The target is a DUF4287 domain-containing protein from Pedobacter sp. KBW06, and the sequence shown may be one domain of it.

Target sequence: MSFQAYLKTIKEKTGLGPVDFKKIADEKGFSENGQLKTNIKATEIVNWLKQDFELGHGHAMAVYALLKGIKDEKSA

Starting nanobody: QVQLVESGGGSAQPGGSLRLSCAVSGSISSYYAAGWFRQAPGKQRELVARIFDADGSTNYADSVKGRFTISRDNGWNTVYLQSNSLKPEDSAVYYCNVIAMLPGETAYDPYWGQGTQVTVSS

Computed backbone of the complex, before any changes:
């Protein structure tokens, strides 16, 4: 599944896009200006997204990739 | 404490309309968004509609576009779902959701109602 397909499904499941997850993560203290703080572990982010937004593992990993800066809204 | 209580569910004929309301009670510092979700028997809960506080923008599931409208009052005391041109496949338990920050907190969290049944006869 392409990264854009993950983003589409996340939007369909939650009604939220990359900007929303970045803002919510900032308010949670996980990130600053949409970028994950160095002390935040991947498992914390994945568990948060599964719990609060009921995302499956692959979709939670996709949001993690956005917050980590490995992917962005334009990635293939 | 935040409580969300849905109302306005019930039975409808195909082509009919229902207006769902979600009463939001408790102290809230700020809202990020509200939404309506639904779950039919044997299916996963799915998004129906979402409305954002900052700009009032909305998004809808493809299956309800043009038929359903999410709205809210100015104080976010009530979130609405106007459900027109109802079809049997719209039958489900409908849940209200808000993403909000409570007084004394620094983070947005999701809050859910208990749901209201919508049944559209076939």
């Amino acid at each position: 599944m392409s990264f854009q397909a993950y983003l589409k499904t996340i939007k369909e499941k939650t009604g939220l896009g990359p900007v929303d997850f970045k803002k919510i993560a900032d308010e949670k203290g996980f990130s600053e200006n949409g970028q994950l703080k160095t002390n935040i572990k991947a498992t914390e982010i994945v568990n948060w997204l599964k719990q609060d937004f009921e995302l499956g593992h692959g979709h939670a990993m996709a949001v993690y990739a956005l917050l980590k800066g490995i992917k962005d809204e334009k990635s293939a | 404490q935040v409580q969300l209580v849905e109302s306005g569910g019930g039975s409808a004929q195909p082509g009919g309309s229902l207006r769902l309301s979600c009463a939001v009670s408790g102290s809230i510092s700020s809202y990020y968004a509200a939404g309506w979700f639904r779950q039919a028997p044997g299916k996963q809960r799915e998004l129906v509609a979402r409305i954002f506080d900052a700009d009032g923008s909305t998004n809808y599931a493809d299956s309800v576009k043009g038929r359903f409208t999410i709205s809210r009052d100015n104080g976010w005391n009530t979130v609405y779902l106007q459900s027109n041109s109802l079809k049997p496949e719209d039958s489900a338990v409908y849940y209200c959701n808000v993403i909000a920050m409570l007084p004394g907190e620094t983070a947005y969290d999701p809050y859910w109602g208990q749901g209201t049944q919508v049944t559209v006869s076939s």

The site takes in the target's helical residues Lys11 to Thr14, Asp20, Lys23, Ile24, Glu27, Lys28, Asp52 and Phe53, along with Gly15, Leu16 and Glu54 in loops. Residues are numbered sequentially along each chain, with no antibody numbering scheme.

Every structure here, and every verdict on whether binding rises, falls or holds, is computed rather than measured. Each step makes one mutation in the best design so far and is compared with that design.

What happens when the binder's Tyr32, in CDR1, is changed to Thr?

Result: The mutation is predicted to be harmful and is not kept. Tyr32 hydrogen-bonds to the target's Asp20 and lies against Asp20, Lys23 and Ile24. The variant cannot be placed reliably on the target, but threonine is probably too short to cover that patch.

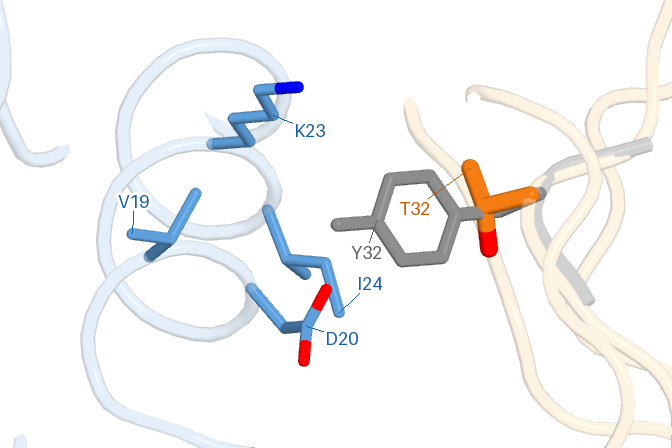
Tyr32 to Thr, laid onto the earlier design's pose near the target's Asp20, Lys23 and Ile24, with the old side chain gray, the new one orange and target residues blue. The close-ups each come from a single predicted structure, whose polar contacts are dashed; the text goes by what most predictions agree on, which may be fewer bonds.

How does the binder fare with Phe52 to Tyr, in CDR2?

Result: Computed binding goes down, so Phe52 stays. Its ring rests on the target's Leu16 and Asp20. Tyrosine adds only a hydroxyl, yet the modelled complex becomes uncertain, leaving no dependable contacts to explain the loss.

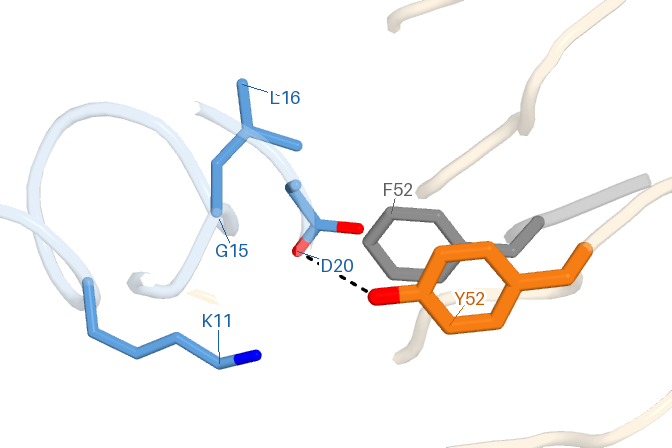
Phe52 to Tyr, with the target's Leu16 and Asp20.

What does Ala107 to Glu do in the binder's CDR3?

Result: The variant is predicted to bind far worse and is dropped. Ala107 touches the target's Lys28, which might seem a natural partner for glutamate, but no trustworthy pose emerges. The target's Glu27 is also close, and may repel the added negative charge.

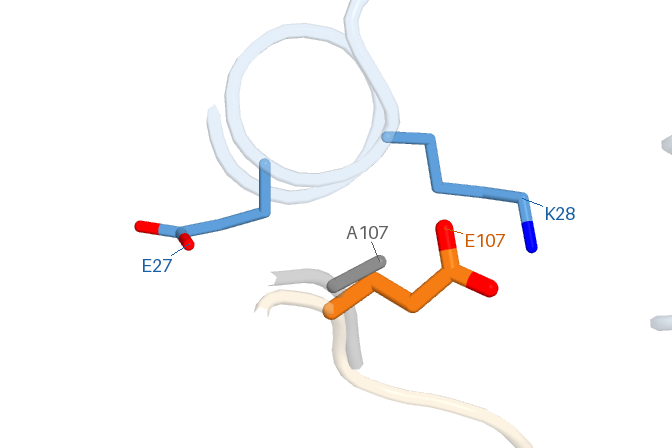
Ala107 to Glu, with the target's Glu27 and Lys28.

Back in CDR1, what comes of Tyr32 to Phe?

Result: Computed binding falls, and Tyr32 remains. Phenylalanine keeps the ring but lacks the hydroxyl, the likely donor in the hydrogen bond to the target's Asp20. The variant's placement is uncertain, but the outcome suggests that a ring alone is not enough.

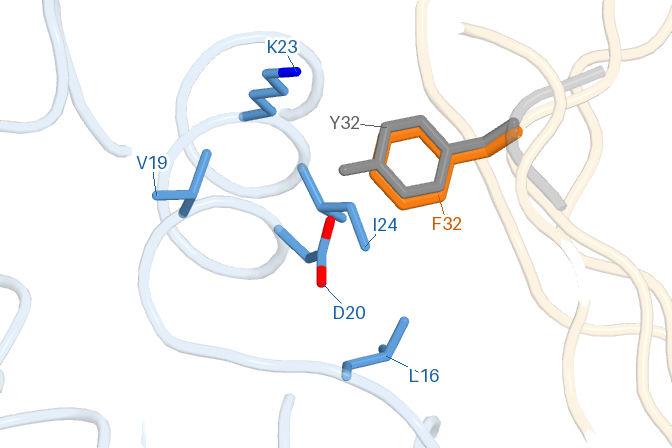
Tyr32 to Phe, with the target's Asp20, Lys23 and Ile24.

What about Phe52 to Asn, in CDR2?

Result: This is predicted to be helpful, and it is carried forward. Where phenylalanine lay against the target's Leu16 and Asp20, asparagine only grazes Asp20. The binder's Leu47 and Asn59 also lose, respectively, a contact and a backbone hydrogen bond with the target's Gly15, and its Ile99 eases away from Leu16. These losses do not explain the gain, though a small polar amide may suit the charged Asp20 better than a bulky ring does.

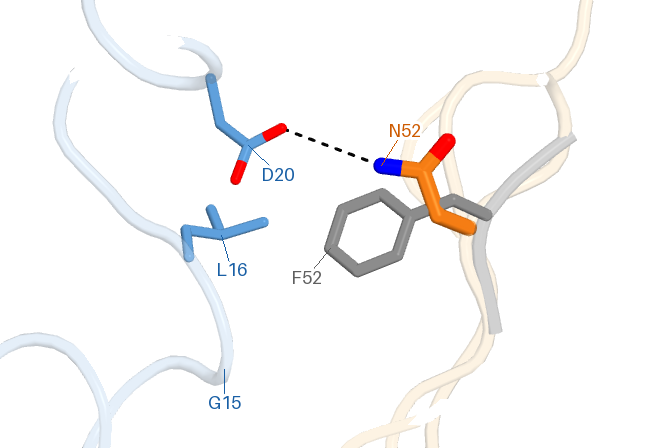
Phe52 to Asn, with the target's Gly15, Leu16 and Asp20.

How does Ala107 to Ser, in CDR3, turn out?

Result: Computed binding goes up, and Ser107 joins the best design so far. Both alanine and serine touch the target's Lys28, so the contacts show no clear cause. An uncharged hydroxyl may be more comfortable than a methyl group beside this charged surface.

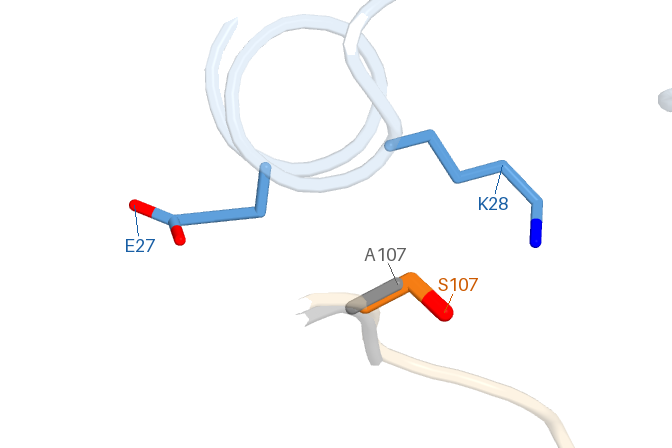
Ala107 to Ser, with the target's Glu27 and Lys28.

What follows from Arg50 to Tyr, in the binder's CDR2?

Result: The variant is predicted to bind worse, so Arg50 is retained. Arginine hydrogen-bonds to the backbone of the target's Thr14 and lies along Gly15 and Leu16. With tyrosine the nanobody adopts a different pose, in which this residue meets the target's Lys68, Gly69 and Ile70. The arginine's bond may therefore help fix the original orientation.

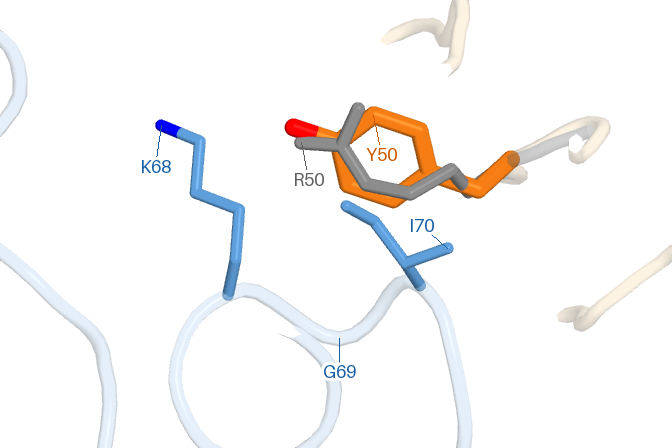
Arg50 to Tyr, with the old binder laid onto the new pose beside the target's Lys68, Gly69 and Ile70.

What is the effect of Tyr32 to Leu, in CDR1?

Result: Computed binding drops sharply, and the mutation is discarded. Leucine keeps the contact with the target's Ile24 but loses Lys23 and Asp20, hydrogen bond included. New contacts from the binder's Ile99 to Leu16 and its Tyr108 to Lys23 do not make up for this. Together with threonine and phenylalanine, this suggests the position needs both reach and a hydrogen-bonding tip.

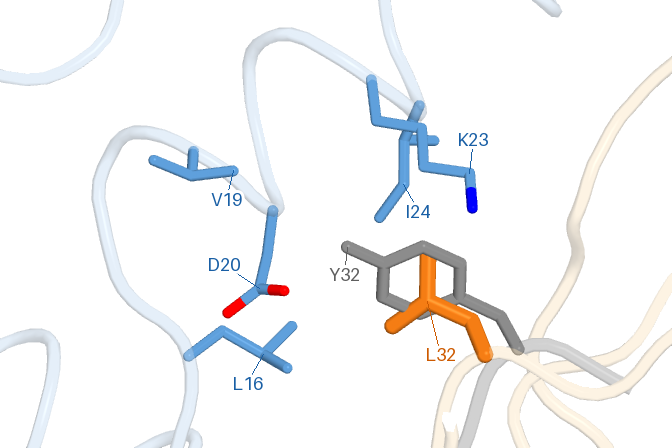
Tyr32 to Leu, with the target's Asp20, Lys23 and Ile24.

Where does Thr106 to Pro, in CDR3, leave the binder?

Result: The mutation is predicted to be harmless but brings no gain, so Thr106 stays. Threonine only brushes the target's Glu27 and Lys28, and proline brushes Glu27 alone. A position so near the edge of the interface probably contributes little with either residue.

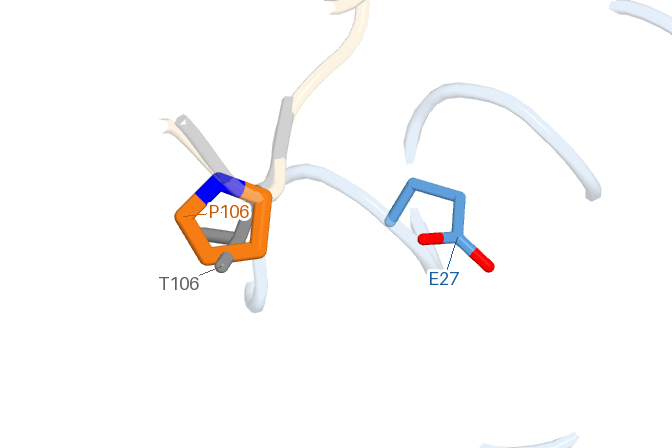
Thr106 to Pro, with the target's Glu27.

Further along CDR3, what does Pro110 to Asn do?

Result: It is predicted to be very harmful and is rejected. Proline sits against the target's Asp52, whereas asparagine makes only glancing contact with Asp52 and Phe53. The binder's Tyr108 gains a backbone hydrogen bond to the target's Lys28, which does not offset the loss. Proline's rigid ring may both supply a snug contact and hold the loop in shape.

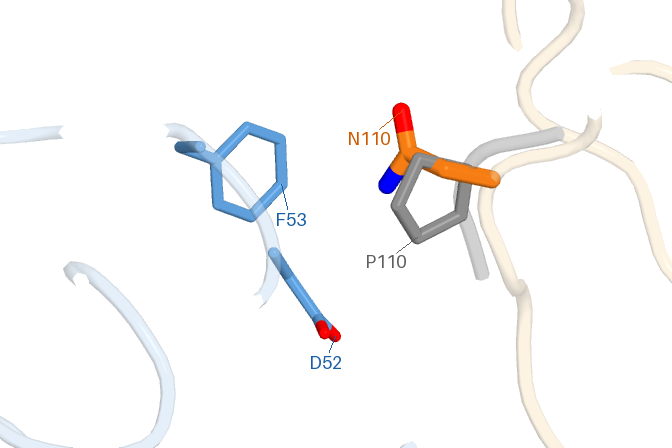
Pro110 to Asn, with the target's Asp52 and Phe53.

What if the binder's Asn52, in CDR2, is changed to Tyr?

Result: Computed binding goes down steeply, and Asn52 stays. The asparagine lightly touches the target's Asp20, while the tyrosine variant has no reliable placement. Tyrosine has now lost to both phenylalanine and asparagine here, perhaps because the largest of the three does not fit.

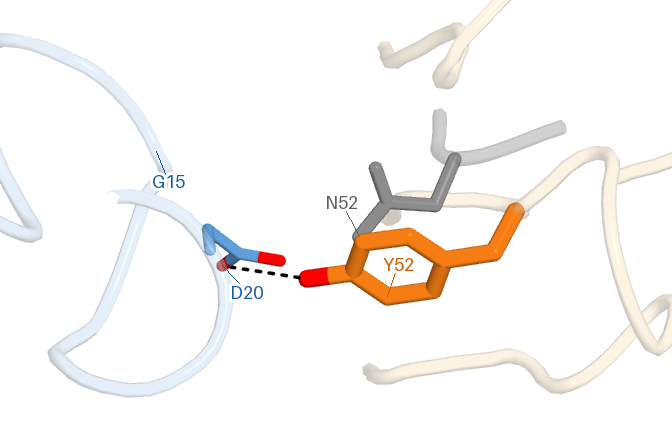
Asn52 to Tyr, with the target's Gly15 and Asp20.

How does the design respond to Ile99 to Leu, in CDR3?

Result: The variant is predicted to bind better and becomes the best design so far. Isoleucine only skims the target's Leu16, Ile24 and Phe53, whereas leucine settles against Phe53. The two side chains are the same size and both hydrophobic, so the gain probably comes from shape: leucine branches farther from the backbone, which may bring it closer to the aromatic ring.

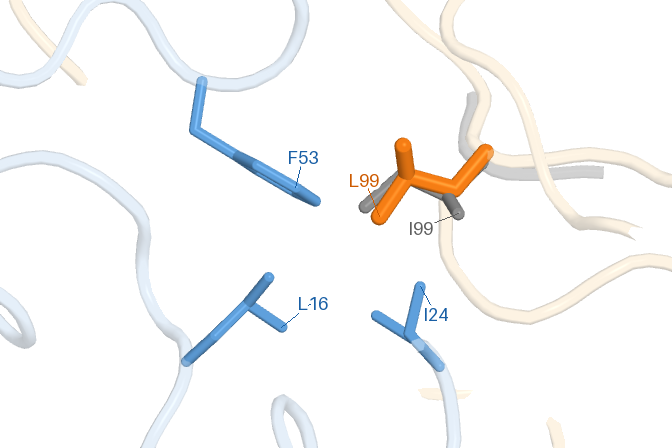
Ile99 to Leu, with the target's Leu16, Ile24 and Phe53.

What comes of Asn59 to Tyr, in the binder's CDR2?

Result: Computed binding rises, and Tyr59 is adopted. At this stage asparagine touches just the target's Gly15, while tyrosine spreads across Lys11, Glu12 and Gly15. The binder's Leu47 also gains contact with Thr14, and its Asp62 is no longer close to the like-charged Glu12. Broader coverage and less repulsion could both contribute.

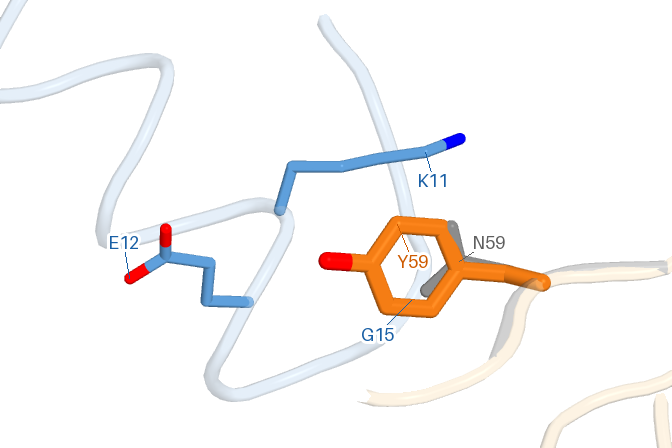
Asn59 to Tyr, with the target's Lys11, Glu12 and Gly15.

What happens with Pro110 to Thr, in CDR3?

Result: The variant is predicted to bind much worse, so Pro110 remains. Threonine trades proline's close fit against the target's Asp52 for a hydrogen bond to that residue's backbone. As with asparagine, a new hydrogen bond accompanies a large loss, which supports the idea that proline's shape or rigidity matters more.

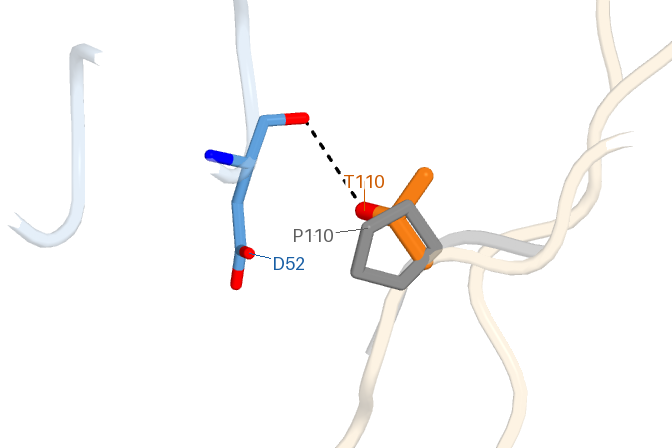
Pro110 to Thr, with the target's Asp52.

How does Tyr59 to Arg, in CDR2, work out?

Result: This is predicted to be very harmful, and Tyr59 is kept. Tyrosine covers the target's Lys11, Glu12 and Gly15, but the arginine variant cannot be positioned with confidence. Although arginine could in principle pair with Glu12, it gives up the aromatic face and may be repelled by the target's Lys8 and Lys11.

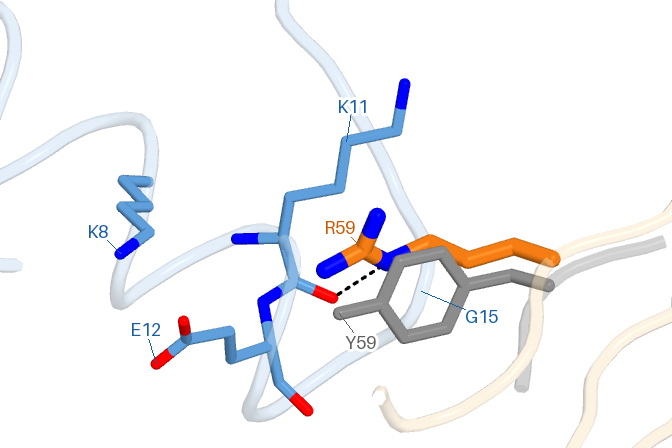
Tyr59 to Arg, with the target's Lys8, Lys11, Glu12 and Gly15.

What does Ser107 to Gln do in CDR3?

Result: Computed binding is essentially unchanged, and Ser107 stays. Glutamine touches the target's Lys28, as serine does. Since glutamine is about as large as glutamate, the earlier loss with glutamate probably reflects charge more than size, though the two were tried in different backgrounds.

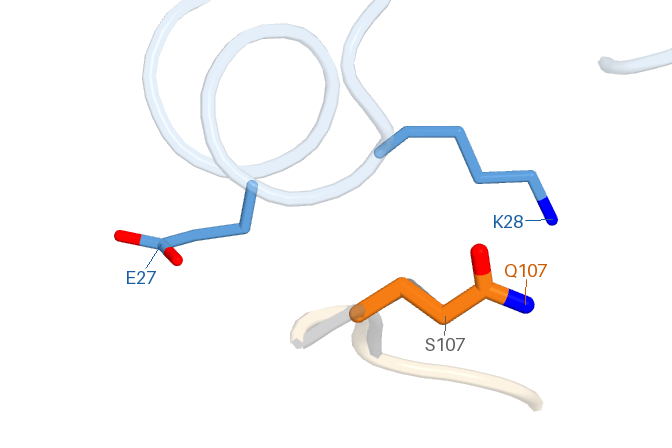
Ser107 to Gln, with the target's Glu27 and Lys28.

The best design overall carries Phe52 to Asn, Asn59 to Tyr, Ile99 to Leu and Ala107 to Ser. It is predicted to bind far better than the starting nanobody, and its interface is modelled with confidence.

Final sequence: QVQLVESGGGSAQPGGSLRLSCAVSGSISSYYAAGWFRQAPGKQRELVARINDADGSTYYADSVKGRFTISRDNGWNTVYLQSNSLKPEDSAVYYCNVLAMLPGETSYDPYWGQGTQVTVSS

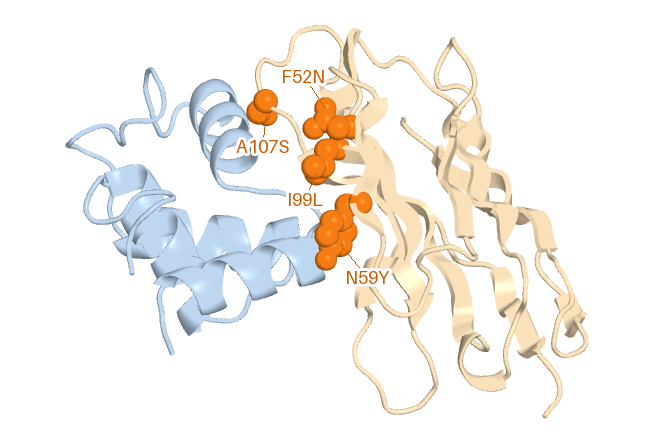
The whole final complex, with the target pale blue, the binder pale orange and the side chains that differ from the start as orange spheres.

What does this target want from a binder?

The predictions favor keeping the binder's Tyr32 for its ring and its hydrogen bond to the target's Asp20, Arg50 for its bond to the Thr14 backbone, and Pro110 against Asp52. They also favor a small polar asparagine at binder position 52, which hydrogen-bonds to Asp20 in the final model, and a tyrosine at 59 to cover Lys11, Glu12 and Gly15. In CDR3 they prefer leucine at 99, against the target's Phe53, and an uncharged polar serine or glutamine at 107, beside Lys28.

The final model also has salt bridges from the binder's Arg45 to Glu54 and its Asp109 to Lys28, though Asp109 sits near the target's like-charged Asp52. The binder's Leu47 rests on Lys13 and Thr14, and its Tyr108 on Glu27. None of these four binder positions was mutated, so their importance is untested.

The predictions argue against threonine, phenylalanine or leucine at binder position 32, tyrosine at 50 or 52, arginine at 59, glutamate at 107, and asparagine or threonine at 110. On this mixed acidic and basic surface, both added charges fared poorly, while the computed gains came from uncharged side chains.